# A nanobody against an Agreia WxL domain protein

A phenylalanine on a target loop lies at the heart of this site, with several nanobody side chains gathered around it. The target is a WxL domain-containing protein from an unclassified Agreia, possibly just one domain of it. All structures and binding effects here come from computation, not laboratory measurement.

Target: MSIAAVGALTLSVLGGSGFAAALDDPYGDEEVAVSVDIAEVEGPGALSMTVDGTTAALAETPGTPTTRLFSGSLPTVTVTDTRAPEDIPEGAFWYVLGSITDFSGDAAQPDIISADSFGWAPVLTEGDPGSVSAGDEVEPGEGFVDPEILSVAYDSAEIAPEGSWSANAGLTLKTGADVAPGKYTAQLTLSLFE

Starting nanobody: EVQLVESGGGLVQPGGSLRLSCAASGSTYRVINTAWYRQAPGKGRELVAGILRGVVKLYADSVKGRFTISRDNAKNTLYLQMNSLRPEDTAVYYCAFLLEDLYTGREEYYWGQGTLVTVSS

Structure prediction before any mutation:
């Protein structure tokens, strides 16, 4: 039986490039529906995922004369495993994948293409790094064509007694200096698989 | 039933290359995850590389930049290209597939019998 959990986050970029930034609107970020679809596990226990927020705002940080940078943080993602190790197949994984839509502007600006511009740097914030690995850093332009790994357990039966592990990621959006101003949003989906 | 058959192991000098293959029999399953593991004498089995949900590749830190995992869907065959081999890569290499039975929907892991790779001068 496979466990799938799906969560979605709205990422927004607040830029000051020649237009009034949406920074004066404390309620301008869109809510992100984060969901986890947890399959029933036979026997005592379950593998599950929670996310400690529904939005992430990206704020401009120093760039270059030809590029603009926007940075933020993924809300913390916690995987919990209460299954008995004997109920977990030998060599079974679990992993959390992230995928993201392109960034849409609120005034018909051209989309910011996430595969060209979006990156993240996963980091394990709770748990044994010998048991669960954070995914590799994805530089803007280097990924997010297909889903990317936030965290992964290679031998979930061996580590299940540890109980839980948490990760987040530094988020980066890198654009050209000519990016059209405005409020942009994207939906980042987090999915737990076994 | 489904069987996994590894091939391509052998003796190679440090710095050399090998390509491992793992052919899966049958065609009535959906492939969910595929992976290569290895086990050196006296050590636990460790992940080498995987393809998760058909698209997401991962590699153990010890092999990043040297090994490449790939899959030929038409041949239902998983590959591991191993370059710049080191004595520490000496192990029995196993492939593993998580398969979903298309009729029943059940998912099961299948393991090959292993192929020995020896790296020594």
């Amino acid at each position: 039986m496979s466990i799938a959990a799906v969560g979605a986050l709205t990422l927004s970029v607040l830029g000051g490039s020649g237009f009034a930034a949406a920074l004066d609107d404390p309620y301008g970020d869109e809510e992100v529906a984060v969901s986890v679809d947890i399959a029933e596990v036979e026997g005592p226990g379950a593998l599950s995922m929670t996310v400690d927020g529904t939005t992430a705002a990206l704020a401009e940080t120093p760039g270059t004369p030809t590029t603009r940078l926007f940075s933020g943080s993924l809300p913390t993602v916690t995987v919990t495993d209460t299954r008995a190790p004997e109920d977990i197949p030998e060599g079974a994984f679990w992993y959390v994948l992230g995928s993201i839509t392109d960034f849409s502007g609120d005034a018909a600006q051209p989309d910011i293409i996430s595969a060209d511009s979006f990156g993240w740097a996963p980091v394990l914030t709770e748990g044994d790094p010998g048991s669960v690995s954070a995914g590799d850093e994805v530089e803007p332009g280097e990924g997010f064509v297909d889903p990317e790994i936030l965290s992964v357990a290679y031998d979930s039966a061996e580590i299940a007694p540890e109980g839980s592990w948490s990760a987040n990621a530094g988020l980066t959006l890198k654009t050209g200096a000519d990016v059209a101003p405005g409020k942009y949003t994207a939906q980042l989906t987090l999915s737990l698989f076994e | 039933e489904v069987q996994l058959v590894e091939s391509g192991g052998g003796l190679v000098q440090p710095g050399g290359s090998l390509r491992l293959s793992c052919a899966a029999s049958g065609s009535t399953y959906r492939v969910i995850n595929t992976a290569w593991y290895r086990q050196a004498p006296g050590k636990g089995r460790e992940l080498v590389a995987g393809i998760l949900r058909g698209v997401v590749k991962l590699y153990a830190d010890s092999v990043k930049g040297r090994f490449t995992i790939s899959r030929d869907n038409a041949k239902n065959t998983l590959y591991l290209q191993m370059n710049s081999l080191r004595p520490e890569d000496t192990a029995v290499y196993y492939c593993a597939f998580l398969l979903e039975d298309l009729y029943t929907g059940r998912e099961e892991y299948y393991w090959g019998q292993g192929t020995l790779v020896t790296v020594s001068s």

Numbering runs sequentially along each chain. That phenylalanine, target Phe93, meets the binder's Ala35, Tyr37, Leu47 and Leu52. Binder Arg45 and Lys64 form salt bridges with target Glu90 and Asp136. Each round mutates the binder and compares it with the best design so far.

## CDR loops around Phe93

Round 1. Is the Leu52Gly/Glu107Asp variant going to bind the target worse?

Prediction: Yes, far worse, and no reliable complex emerges. In CDR2, Leu52 lies against target Phe93 and Tyr95; in CDR3, Glu107 hydrogen-bonds to target Ser2. Glycine removes a hydrophobic side chain and aspartate shortens an acidic one, so either could be responsible.

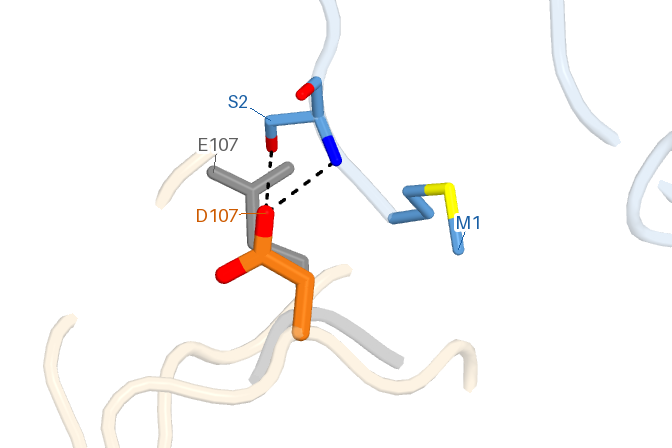
Glu107Asp near target Met1 and Ser2, with the old side chain gray, the new one orange and target residues blue. Each close-up shows one of several predicted models, with close polar atoms joined by dashes; some don't hold up in repeat predictions, and the text doesn't count them.

Round 2. How would you characterise the effect of Tyr109Ile on binding?

Prediction: Favourable, as binding improves. This CDR3 tyrosine touches target Ala92 and hydrogen-bonds to the Phe93 backbone. Isoleucine only grazes the loop from Pro89 to Ala92, while binder Glu107 gains contact with target Met1. The ring may fit poorly despite its hydrogen bond. The mutation is carried forward.

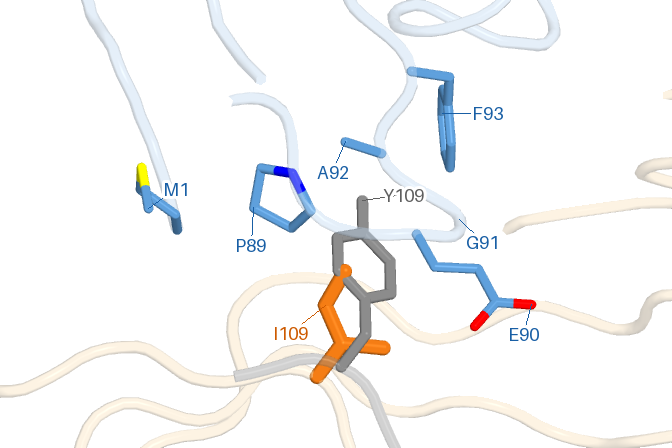
Tyr109Ile beside target Pro89 to Phe93.

Round 3. Does Ile32Leu reduce binding?

Prediction: No, binding roughly holds. Ile32 in CDR1 just brushes target Ser2, and leucine makes no lasting contact, although binder Leu58 gains one with Phe93. A swap between similar side chains at the rim seems to matter little. Ile32 stays.

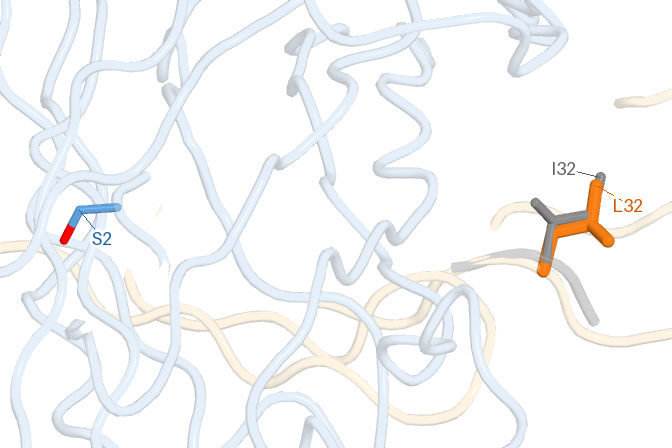
Ile32Leu near target Ser2.

## CDR2 and the target's strands

Round 4. With Arg53Trp/Leu58Ile, does the binder become less sticky toward the target?

Prediction: Yes, much less sticky, with no dependable binding arrangement. Arg53 rests on target Tyr95 and Phe193, and Leu58 on target Ile149 and Val152. A bulky ring or altered branching could spoil either fit, but this pair cannot tell us which.

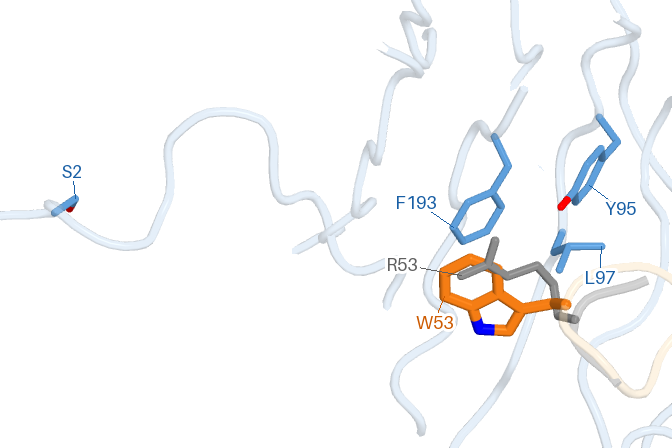
Arg53Trp near target Tyr95, Leu97 and Phe193.

Round 5. Will Leu58Ala bind worse?

Prediction: Yes, worse. Leucine covers target Ile149 and Val152, whereas alanine hardly reaches Ile149. This hydrophobic patch probably needs a larger side chain to bury it.

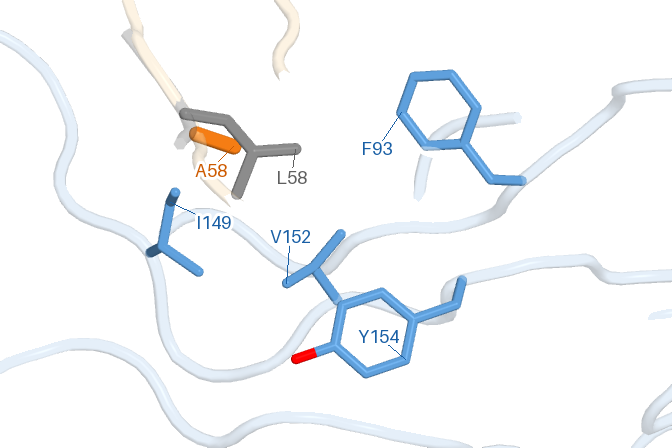
Leu58Ala facing target Ile149 and Val152.

Round 6. What is the effect of Arg53Phe on binding?

Prediction: Strongly unfavourable. Phenylalanine keeps target Phe193 but loses Tyr95. Binder Val56 also leaves target Pro147, and Glu107 loses its hydrogen bonds to Ser2. Aromatic neighbours do not guarantee a home for another ring, and contact with Tyr95 may be what this position needs.

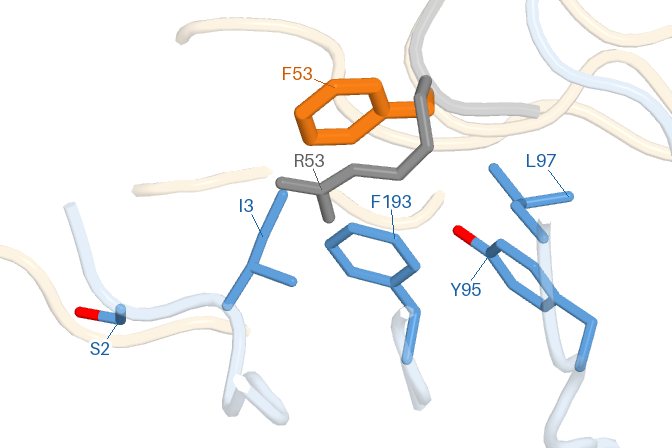
Arg53Phe near target Tyr95 and Phe193.

Round 7. Does Arg53Phe/Val55Lys reduce binding?

Prediction: Yes, sharply, and the complex cannot be placed with confidence. Val55 touches target Asp146, where a lysine could in principle form a salt bridge. Arg53Phe is already very damaging alone, so we learn only that lysine does not rescue it.

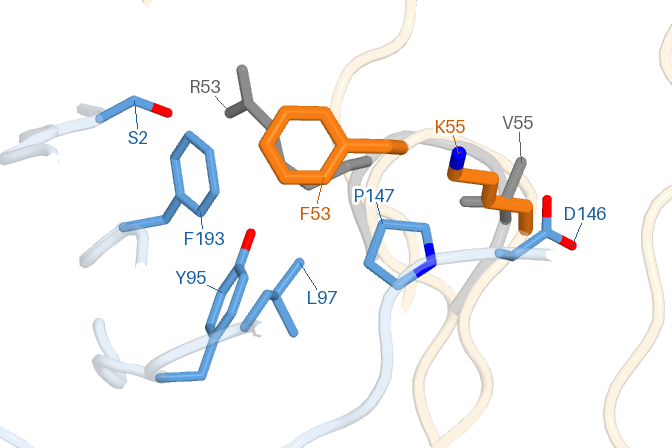
Arg53Phe/Val55Lys laid onto the earlier design's pose, near target Tyr95, Asp146 and Phe193.

Round 8. Does Leu58Lys make the binder less sticky?

Prediction: Yes, far less. Lysine keeps target Ile149 and Val152, adds Tyr154 and hydrogen-bonds to the Ala134 backbone, while binder Glu107 loses Ser2. The new contacts probably cannot repay the cost of putting a charge against a hydrophobic patch.

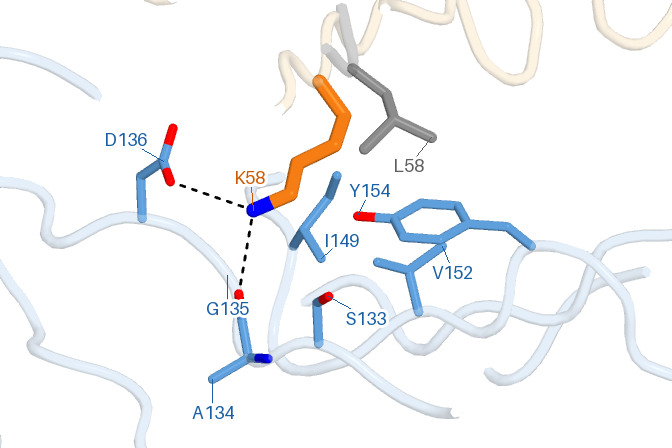
Leu58Lys among target Ala134, Ile149, Val152 and Tyr154.

## The N-terminus and Tyr95

Round 9. Is Glu107Leu going to bind worse?

Prediction: Yes, worse. Glutamate touches target Met1 and hydrogen-bonds to the side chain and backbone of Ser2. Leucine can only lean on Ser2, and binder Leu58 loses target Val152. A polar side chain plausibly suits this exposed chain end better.

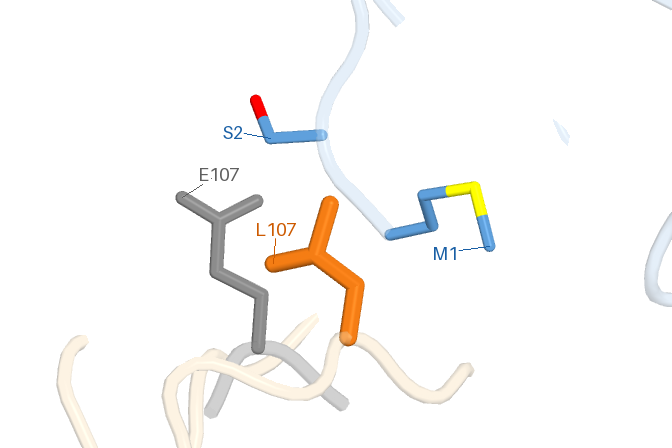
Glu107Leu beside target Met1 and Ser2.

Round 10. How would you describe the effect of Arg53Gln/Asp101Asn on binding?

Prediction: Favourable, with improved binding. Glutamine keeps arginine's contacts with target Tyr95 and Phe193, and its amide adds a hydrogen bond to Tyr95. Position 101 in CDR3 has no stable target contact before or after. Glutamine is the more visible explanation, but neither mutation is tested alone. Binder Glu107 loses Met1 and its hydrogen bonds to Ser2, so these appear dispensable here. Both mutations are kept.

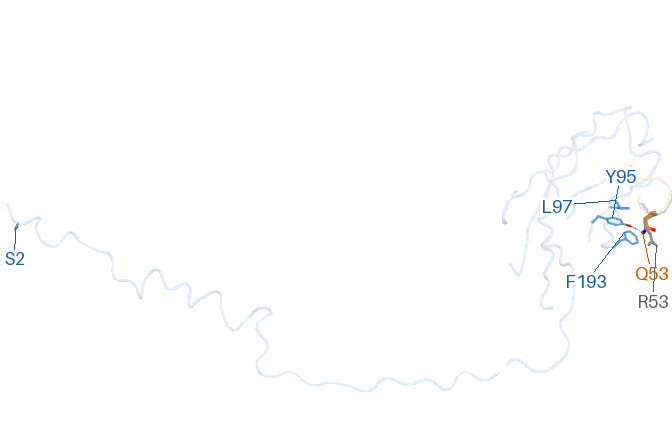
Arg53Gln near target Tyr95 and Phe193.

Round 11. Does Leu52Asp weaken binding?

Prediction: Yes, severely, leaving no trustworthy model of the complex. Leucine sits against the rings of target Phe93 and Tyr95. Aspartate would have to shed water to bury its charge there. Like round 1, this suggests a need for hydrophobic bulk.

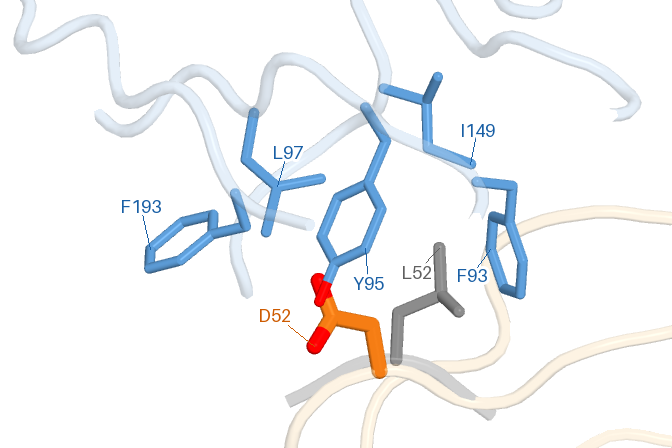
Leu52Asp laid onto the earlier design's pose, facing target Phe93 and Tyr95.

Round 12. With Gln53Asn, does the binder become less sticky?

Prediction: Yes, much less. Asparagine carries the same amide on a chain one carbon shorter. It still meets target Phe193 but loses Tyr95, hydrogen bond included. Reach appears to matter as much as chemistry.

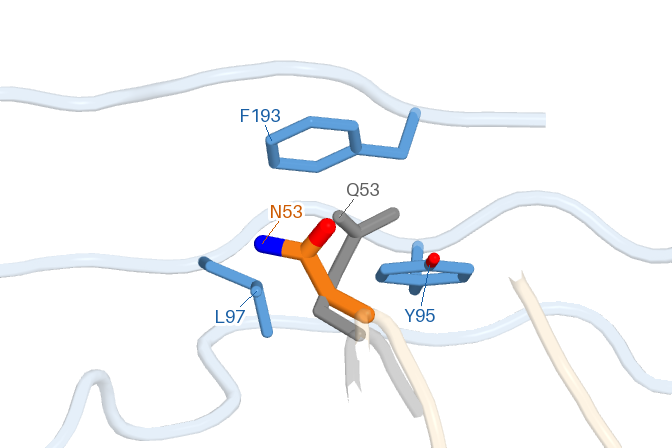
Gln53Asn near target Tyr95 and Phe193.

## The Gly91 loop and its surroundings

Round 13. Will the Ile109Arg variant bind worse?

Prediction: No, better. Isoleucine, by now resting on target Ala92, gives way to an arginine lying against Gly91. Binder Leu58 gains target Phe93, while binder Asn33 loses its hold on Tyr95. A flexible, positive side chain may suit a loop bearing Glu90, although arginine forms no salt bridge there. Arg109 is carried forward.

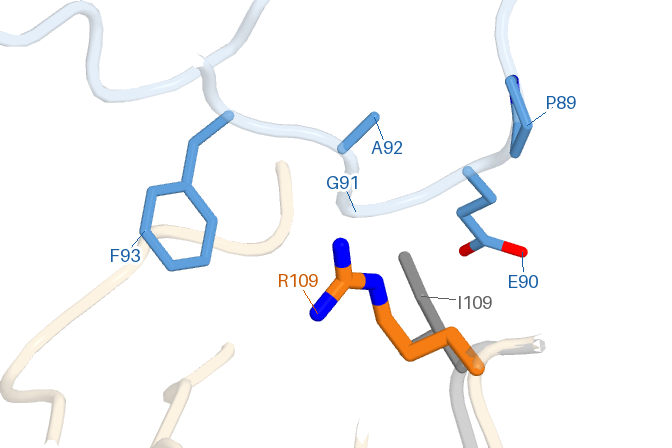
Ile109Arg beside target Glu90, Gly91 and Ala92.

Round 14. How does Val55Phe/Arg109Val affect binding?

Prediction: Very unfavourably. Phe55 keeps target Asp146 and adds Pro147, while Val109 meets Pro89 instead of Gly91. Binder Asn33 regains Tyr95, but Val56 loses Pro147 and Leu58 loses Val152. The ring may crowd CDR2, or arginine may be missed; the two effects cannot be separated.

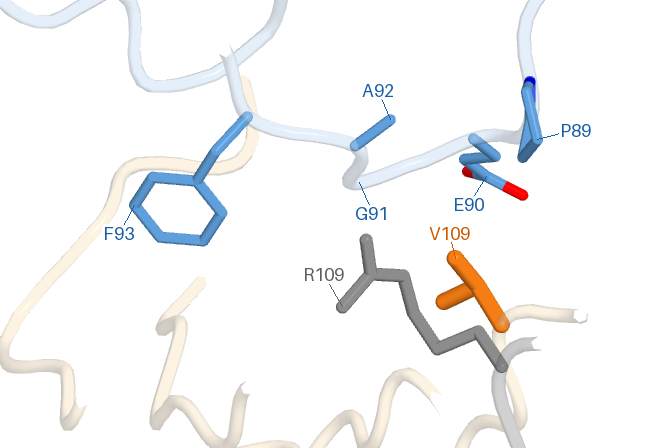
Arg109Val beside target Pro89 and Gly91.

Round 15. Does Tyr59Ala/Leu98Asn reduce binding?

Prediction: Yes, greatly. Tyr59 in CDR2 and Leu98 in CDR3 only skim target Tyr154 and Glu194, respectively. Ala59 makes no steady contact, while Asn98 touches Gly91 and hydrogen-bonds to the Glu90 backbone. The binder shifts, giving Asn33 and Glu107 new contacts but breaking the framework links from Tyr37 to Gly91 and from Arg45 to Glu90. That loss may explain the result, and either mutation could cause it.

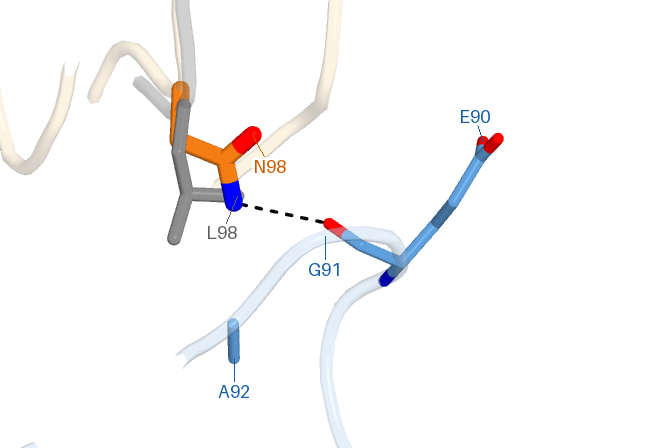
Leu98Asn near target Glu90, Gly91 and Ala92, with the old binder laid onto the new pose.

Round 16. Does Arg109Tyr leave the binder less sticky?

Prediction: Yes, far less. Tyrosine spreads over target Pro89, Gly91 and Ala92, and binder Asn33 and Glu107 recover hydrogen bonds. However, Val55 loses target Asp146 and Leu58 loses Phe93. As in round 2, tyrosine fares worse despite ample contact, perhaps because its rigid ring hinders seating elsewhere.

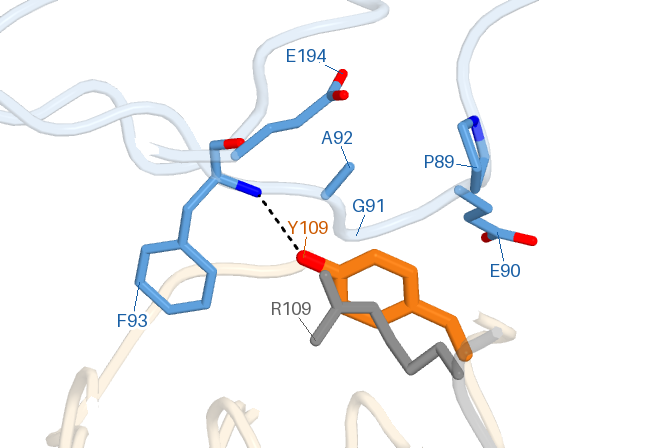
Arg109Tyr beside target Pro89, Gly91 and Ala92.

Round 17. Is Gln53His going to bind worse?

Prediction: No, about equally well. Histidine preserves both the hydrogen bond to target Tyr95 and the contact with Phe193, and also rests against Tyr95. A ring thus seems acceptable here if it is small and polar. Gln53 stays.

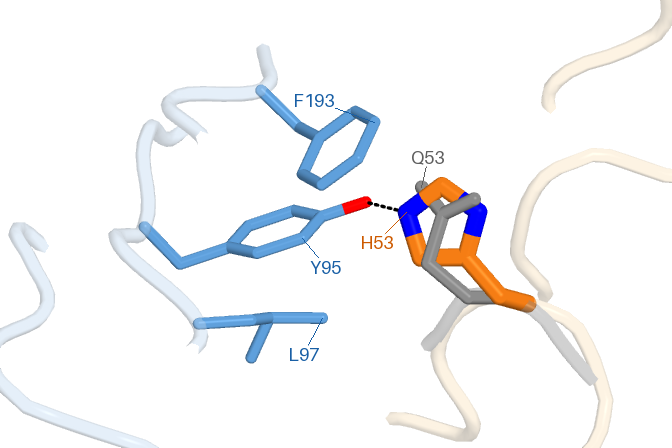
Gln53His near target Tyr95 and Phe193.

## The whole interface

The best design overall is the one from round 13. It carries Arg53Gln/Asp101Asn/Tyr109Arg and is predicted to bind far better than the start, with a confidently modelled interface.

Final nanobody: EVQLVESGGGLVQPGGSLRLSCAASGSTYRVINTAWYRQAPGKGRELVAGILQGVVKLYADSVKGRFTISRDNAKNTLYLQMNSLRPEDTAVYYCAFLLENLYTGREERYWGQGTLVTVSS

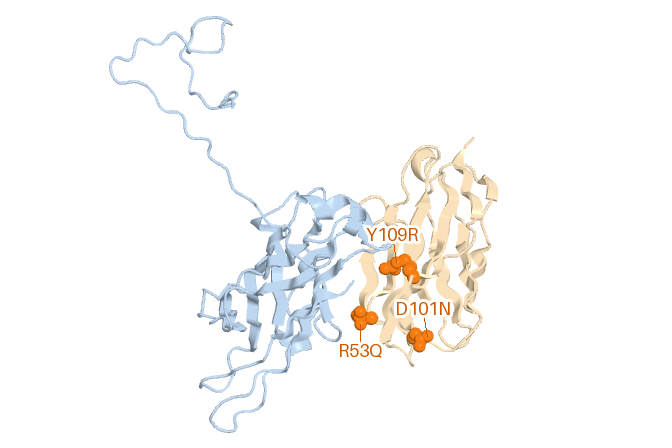
The final complex, with the target pale blue, the binder pale orange and side chains that differ from the start as orange spheres.

The predictions favor a hydrophobic centre, with binder Leu52 against target Phe93 and Tyr95, and Leu58 against Phe93, Ile149, Val152 and Tyr154. Binder Leu47 and Val56 extend this surface, though neither is varied. Position 53 does best with glutamine or histidine, which hydrogen-bond to Tyr95 while touching Phe193. At 109, beside target Gly91, arginine leads isoleucine, which leads tyrosine. Glutamate is preferred to leucine at 107.

The favored pose also retains its framework contacts: binder Tyr37 and Trp111 on the Gly91 loop, Arg45 with target Glu90, and Lys64 with target Asp136. The predictions argue against aspartate at 52, lysine or alanine at 58, phenylalanine or asparagine at 53, and judging a mutation by its added contacts alone.